# Editing an antibody Fv against the Escherichia flagellum-specific ATP synthase

A tryptophan, set among the nonpolar side chains of a helical surface, was the most distinctive residue of this site on the flagellum-specific ATP synthase from Escherichia. Charged residues and a short loop lay nearby. All structures and binding effects described here were computed, and none was measured experimentally.

Target sequence, possibly one domain of the protein: MTALISEQHYARVRTFKQLLSSFQRNRDLVSVGAYAKGSDPMLDKAIALWPQLEGYLQQGIFERADWEASLQGLERIFPTVS

Starting Fv: VH: QVQLVQSGAEVKKPGESVKVSCKASGYTITFLGIHWVRQAPGQGLEWMGWIDPYNGKTQYNEKFKGRVTITADKSTSTAYMELSSLRSEDTAVYYCARQLQGFDYWGQGTTVTVSS VL: DIQMTQSPSSLSASVGDRVTITCKASQNIKDQLAWYQQKPGKAPKLLISSADTLHSGVPSRFSGSGSGTDFTLTISSLQPEDFATYFCQQSRSKSTTFGQGTKVEIK

Numbering ran sequentially along each chain, with no antibody scheme applied. Binder residues are labelled VH or VL. In the starting model, VH faced mainly the target's helices, while VL met its G33–K37 loop. Each round edited the best design so far, called the reference, and was compared with it.

## Round 1: VH Y27S and VH D52G

Together, VH Y27S and VH D52G were predicted to bind far worse. In the reference, VH Y27 in CDR-H1 made a backbone hydrogen bond to target Q58, and VH D52 in CDR-H2 formed a salt bridge with target R27. The variant could not be placed reliably on the target. Glycine cannot pair with arginine, a plausible cost, but losing the aromatic ring may also have mattered. Neither edit was kept.

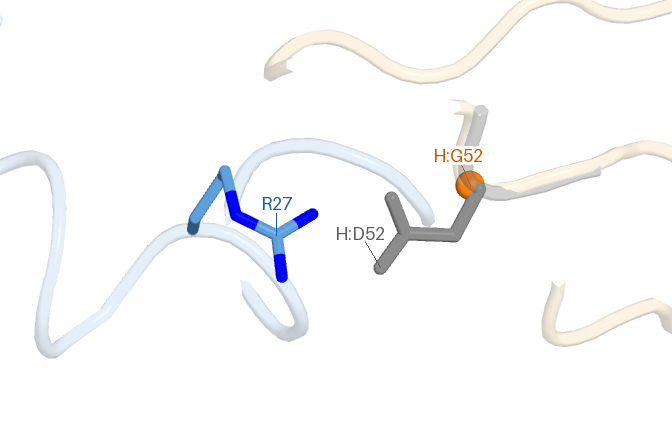
VH D52G near target R27, laid onto the reference pose, with the old side chain in gray, the new one in orange and target residues in blue. The close-ups each come from a single predicted structure, whose polar contacts are dashed; the text follows the consensus of the predictions, so the two can differ.

## Round 2: VH T30K and VH Q99E

The pair VH T30K and VH Q99E made a much poorer predicted binder and was dropped. VH T30 in CDR-H1 had only grazed target R27, while VH Q99 in CDR-H3 lay against target S31 and G33. No dependable pose emerged. Lysine near arginine could be repulsive, and glutamate could be costly to bury against uncharged residues, but the two effects were not separated.

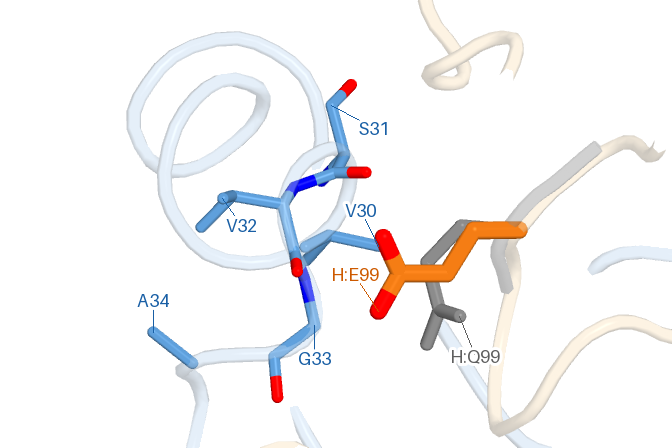
VH Q99E laid onto the reference pose, beside target residues V30 to A34.

## Round 3: VH Y54K and VH Q101M

With VH Y54K and VH Q101M, the Fv was predicted to bind better. In CDR-H3, the glutamine had rested on target I47, and methionine reached both I47 and target Y35. Its flexible, nonpolar chain seemed well suited to those neighbours. In CDR-H2, lysine lay against target R27 as tyrosine had, although it brought like charges together. VH T30 also gained a backbone hydrogen bond to that arginine. Neither edit could be credited alone, and both entered the reference.

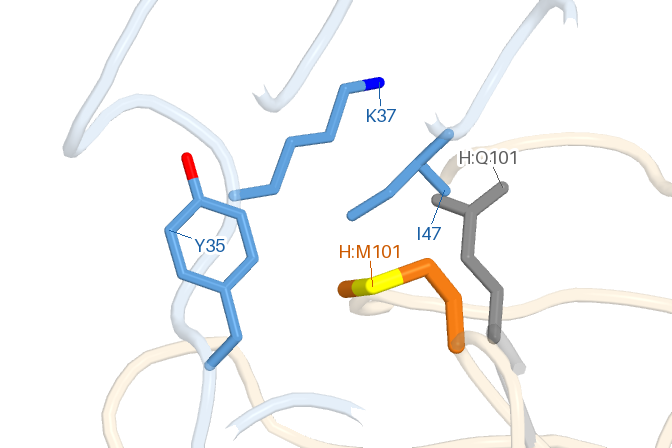
VH Q101M with target Y35, K37 and I47.

## Round 4: VH L32Q

VH L32Q was predicted to be damaging. The CDR-H1 leucine had packed against target F23; glutamine kept that contact and added a hydrogen bond to target W50. The new bond apparently did not repay the cost of putting a polar amide against an aromatic surface. Leucine stayed.

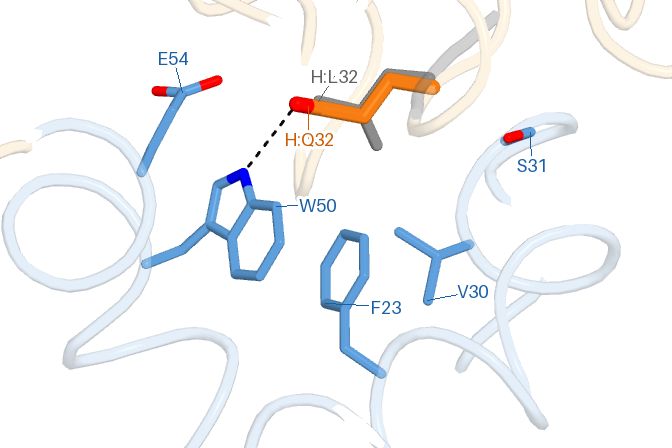
VH L32Q among target F23, W50 and E54.

## Round 5: VL S91T

VL S91T was predicted to be tolerated, with no clear gain or loss. Both serine and threonine at this CDR-L3 position touched target G33 and hydrogen-bonded to its backbone. The shared hydroxyl probably explained the tie, with the extra methyl adding little. The reference kept serine.

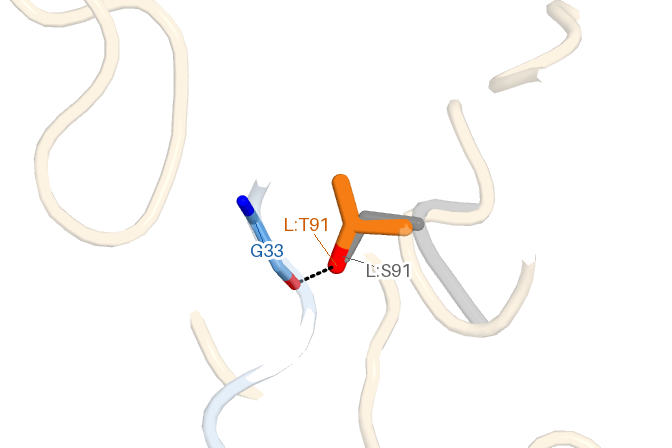
VL S91T next to target G33.

## Round 6: VH R98K

The single edit VH R98K gave a far poorer predicted binder. Arginine in CDR-H3 had formed a salt bridge with target E54, whereas lysine held no persistent contact with the target. A new hydrogen bond from VH Q99 to the target V32 backbone did not compensate. Positive charge alone was evidently insufficient, suggesting a need for arginine's reach and broad guanidinium group. The edit was discarded.

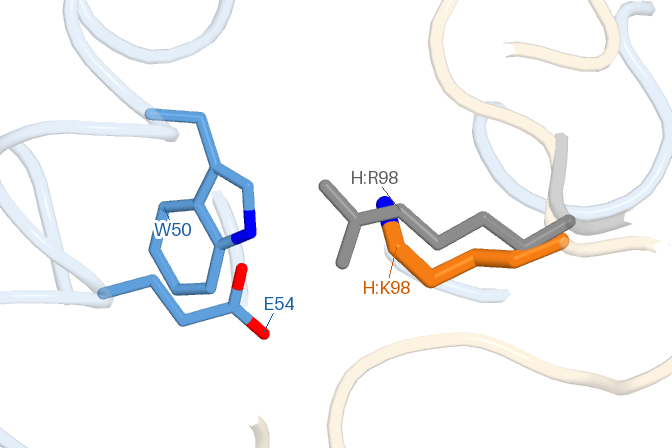
VH R98K with target W50 and E54.

## Round 7: VH L100E

VH L100E was predicted to be severely damaging. The CDR-H3 leucine had nestled against target F23, I47 and W50, and with glutamate the complex had no reliable pose. A carboxylate in that hydrophobic patch would probably give up its water without finding a countercharge. The reference was unchanged.

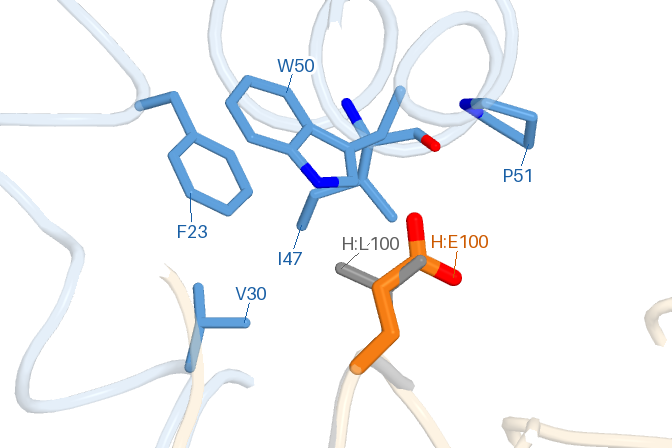
VH L100E laid onto the reference pose, among target F23, V30, I47 and W50.

## Round 8: VH G26R and VL S91I

Combining VH G26R with VL S91I led to much worse predicted binding. VH G26 in CDR-H1 had only brushed target Q58, while VL S91 hydrogen-bonded to the target G33 backbone. The variant's placement was uncertain. Isoleucine lacks the hydroxyl that threonine had preserved in round 5, but replacing glycine might equally have strained CDR-H1. Both edits were set aside.

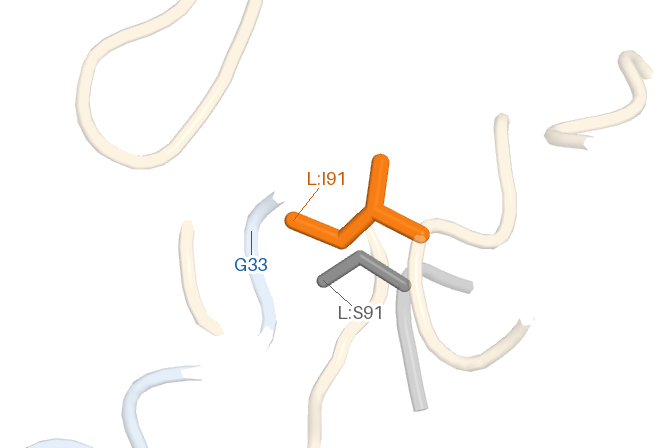
VL S91I beside target G33.

## Round 9: VH G26I and VL S50E

The design carrying VH G26I and VL S50E was predicted to bind far worse and was not kept. VL S50 in CDR-L2 had lain against target K37, so glutamate might have offered a salt bridge, yet no trustworthy pose was found. This round and the previous one both replaced VH G26, hinting that the loop needed glycine's flexibility despite its marginal contact with target Q58. Each included a second edit, so this remained an inference.

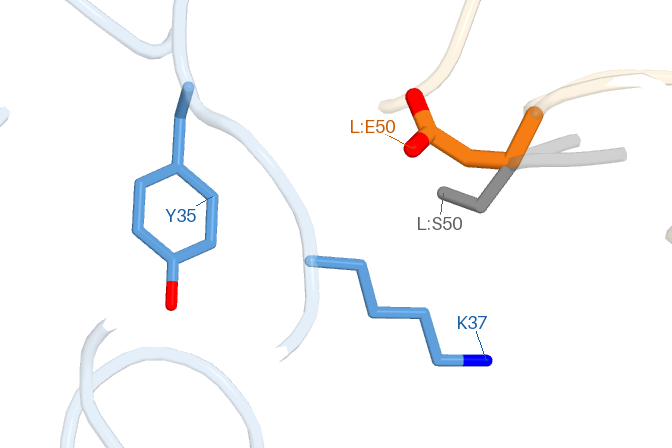
VL S50E near target Y35 and K37.

## Round 10: VL Q32N

VL Q32N produced a better predicted binder. The CDR-L1 glutamine had hydrogen-bonded to the backbone of target G33 and A34 and leaned on target A36. Asparagine bonded to the backbone of target G33 and Y35 instead, resting on A34.

Elsewhere, VL D31 gained a hydrogen bond to the target K37 backbone, and VH Q99 gained one to the target V32 backbone. VH M101 picked up target G33, while VH L100 lost target I47. The shorter amide may have let the target loop settle more closely against the Fv. This became the reference.

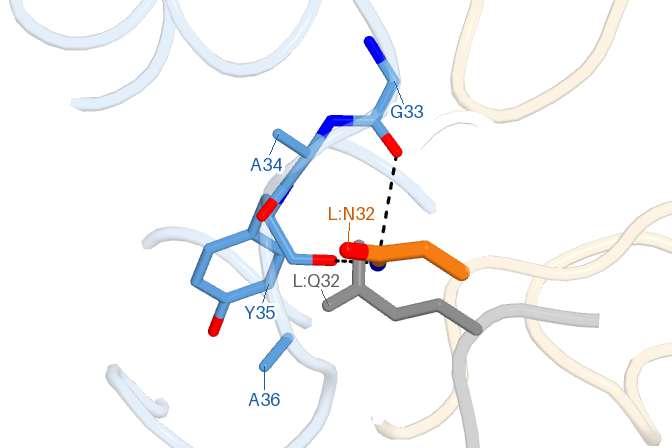
VL Q32N along target G33, A34, Y35 and A36.

## Round 11: VH G33Y

VH G33Y was predicted to be advantageous. Glycine in CDR-H1 had offered only a backbone hydrogen bond to target S31. Tyrosine preserved it, covered target D28, S31 and V32, and hydrogen-bonded to D28. The ring apparently filled available space while supplying a polar partner for the aspartate.

VH L32 also reached target S31, and VH M101 formed a backbone-to-backbone hydrogen bond with target V30. Some contacts disappeared: VH W50 with target S31, VH Q99 with target G33, and the hydrogen bond from VL R92 to the target A34 backbone. The tyrosine was carried forward.

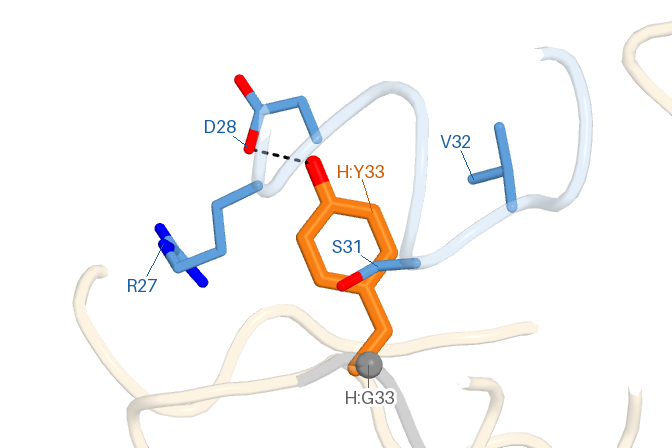
VH G33Y with target R27, D28, S31 and V32.

## Round 12: VH L32R and VL N32T

VH L32R together with VL N32T was predicted to bind worse. Arginine stayed on target F23 and formed a salt bridge with target E54, but gave up leucine's contact with target S31. Threonine still touched target A34 but lacked asparagine's hydrogen bonds to the target loop backbone. VH M101 also lost its hold on target V30, although some packing appeared elsewhere.

As in round 4, an added polar bond at VH position 32 brought no net gain, though here the VL edit could have caused the decline. Neither was retained.

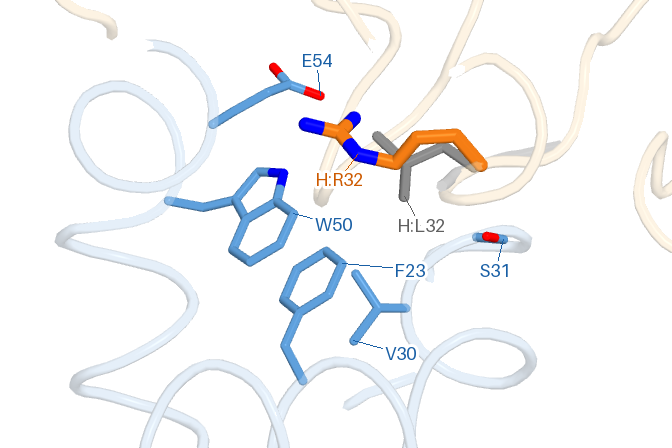
VH L32R among target F23, S31, W50 and E54.

## Round 13: VH L100I

Predicted binding was about the same with VH L100I. Leucine now contacted target F23 and W50, and isoleucine added target V30 and I47. Hydrogen bonds also appeared from VH Q99 to the target S31 backbone and from VL R92 to the target A34 backbone. These extra contacts did not explain the tie. Alongside round 7, it suggested that nonpolar character mattered more than branching. Leucine remained.

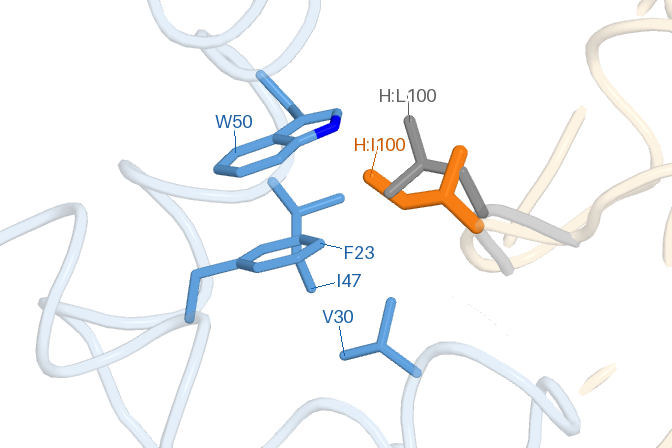
VH L100I against target F23, V30, I47 and W50.

## Round 14: VL S50T

VL S50T was predicted to be neutral. Threonine lay against target K37 just as serine had, and VH Q99 regained contact with target G33. There seemed to be room for the methyl group but little to gain from it, and the reference stood.

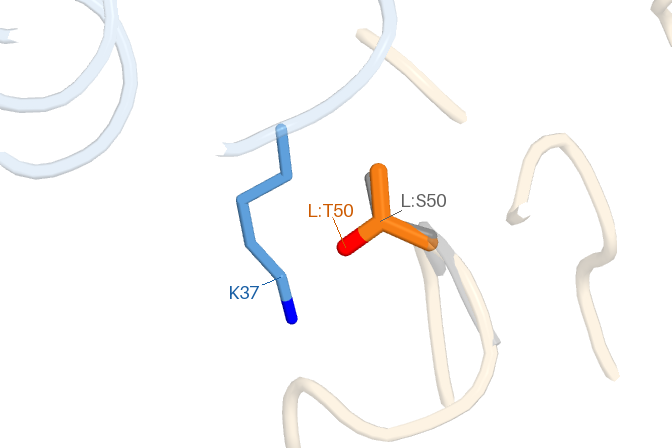
VL S50T beside target K37.

## Round 15: VH D52A and VL K30E

The edits VH D52A and VL K30E yielded a poorer predicted binder. Alanine had no lasting target contact, removing both the salt bridge to target R27 and a like-charge approach to target D28. VH K54 lost its packing on target R27, and VH L32 lost target S31. In CDR-L1, lysine and glutamate alike only skimmed target A36. The missing salt bridge was the likelier cause, consistent with round 1, although VH D52 was never edited alone. Both edits were dropped.

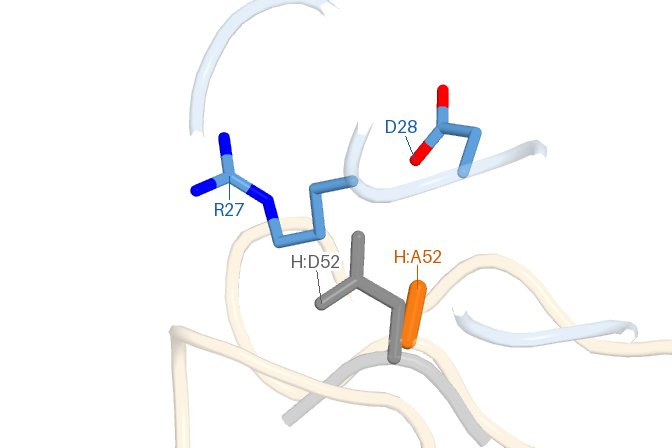
VH D52A near target R27 and D28.

## The final design

The best design was the one from round 11, carrying VH G33Y, VH Y54K, VH Q101M and VL Q32N. It was predicted to bind far better than the starting Fv, and its interface was modelled with confidence.

Final Fv: VH: QVQLVQSGAEVKKPGESVKVSCKASGYTITFLYIHWVRQAPGQGLEWMGWIDPKNGKTQYNEKFKGRVTITADKSTSTAYMELSSLRSEDTAVYYCARQLMGFDYWGQGTTVTVSS VL: DIQMTQSPSSLSASVGDRVTITCKASQNIKDNLAWYQQKPGKAPKLLISSADTLHSGVPSRFSGSGSGTDFTLTISSLQPEDFATYFCQQSRSKSTTFGQGTKVEIK

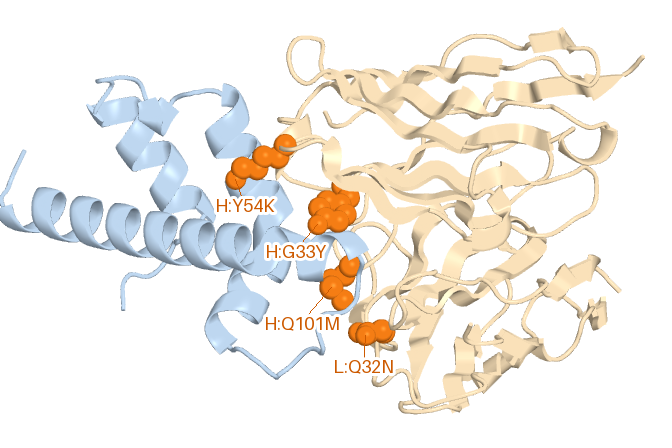
The whole final complex, with the target in pale blue, the binder in pale orange and side chains that differ from the start as orange spheres.

## What the predictions favored

On the target's hydrophobic patch, the predictions favored nonpolar side chains: leucine at VH 32 against target F23, and leucine or isoleucine at VH 100 against target F23 and W50. VH F31 covered target W50 and L57 but was never varied. VH M101 lay against target V30, Y35 and I47, though its benefit was not separated from that of VH K54.

Around the patch, they favored arginine at VH 98 for target E54, tyrosine at VH 33 over target D28, S31 and V32, and probably aspartate at VH 52 for target R27. Along the target loop, compact polar residues fared well: asparagine at VL 32 for backbone hydrogen bonds, and serine or threonine at VL 91 and VL 50.

The predictions argued against polar or charged replacements on the hydrophobic patch, even when these added a bond, and against lysine in place of VH R98. More tentatively, they disfavored replacing VH G26 or removing the side-chain groups that hydrogen-bonded to the target loop's backbone.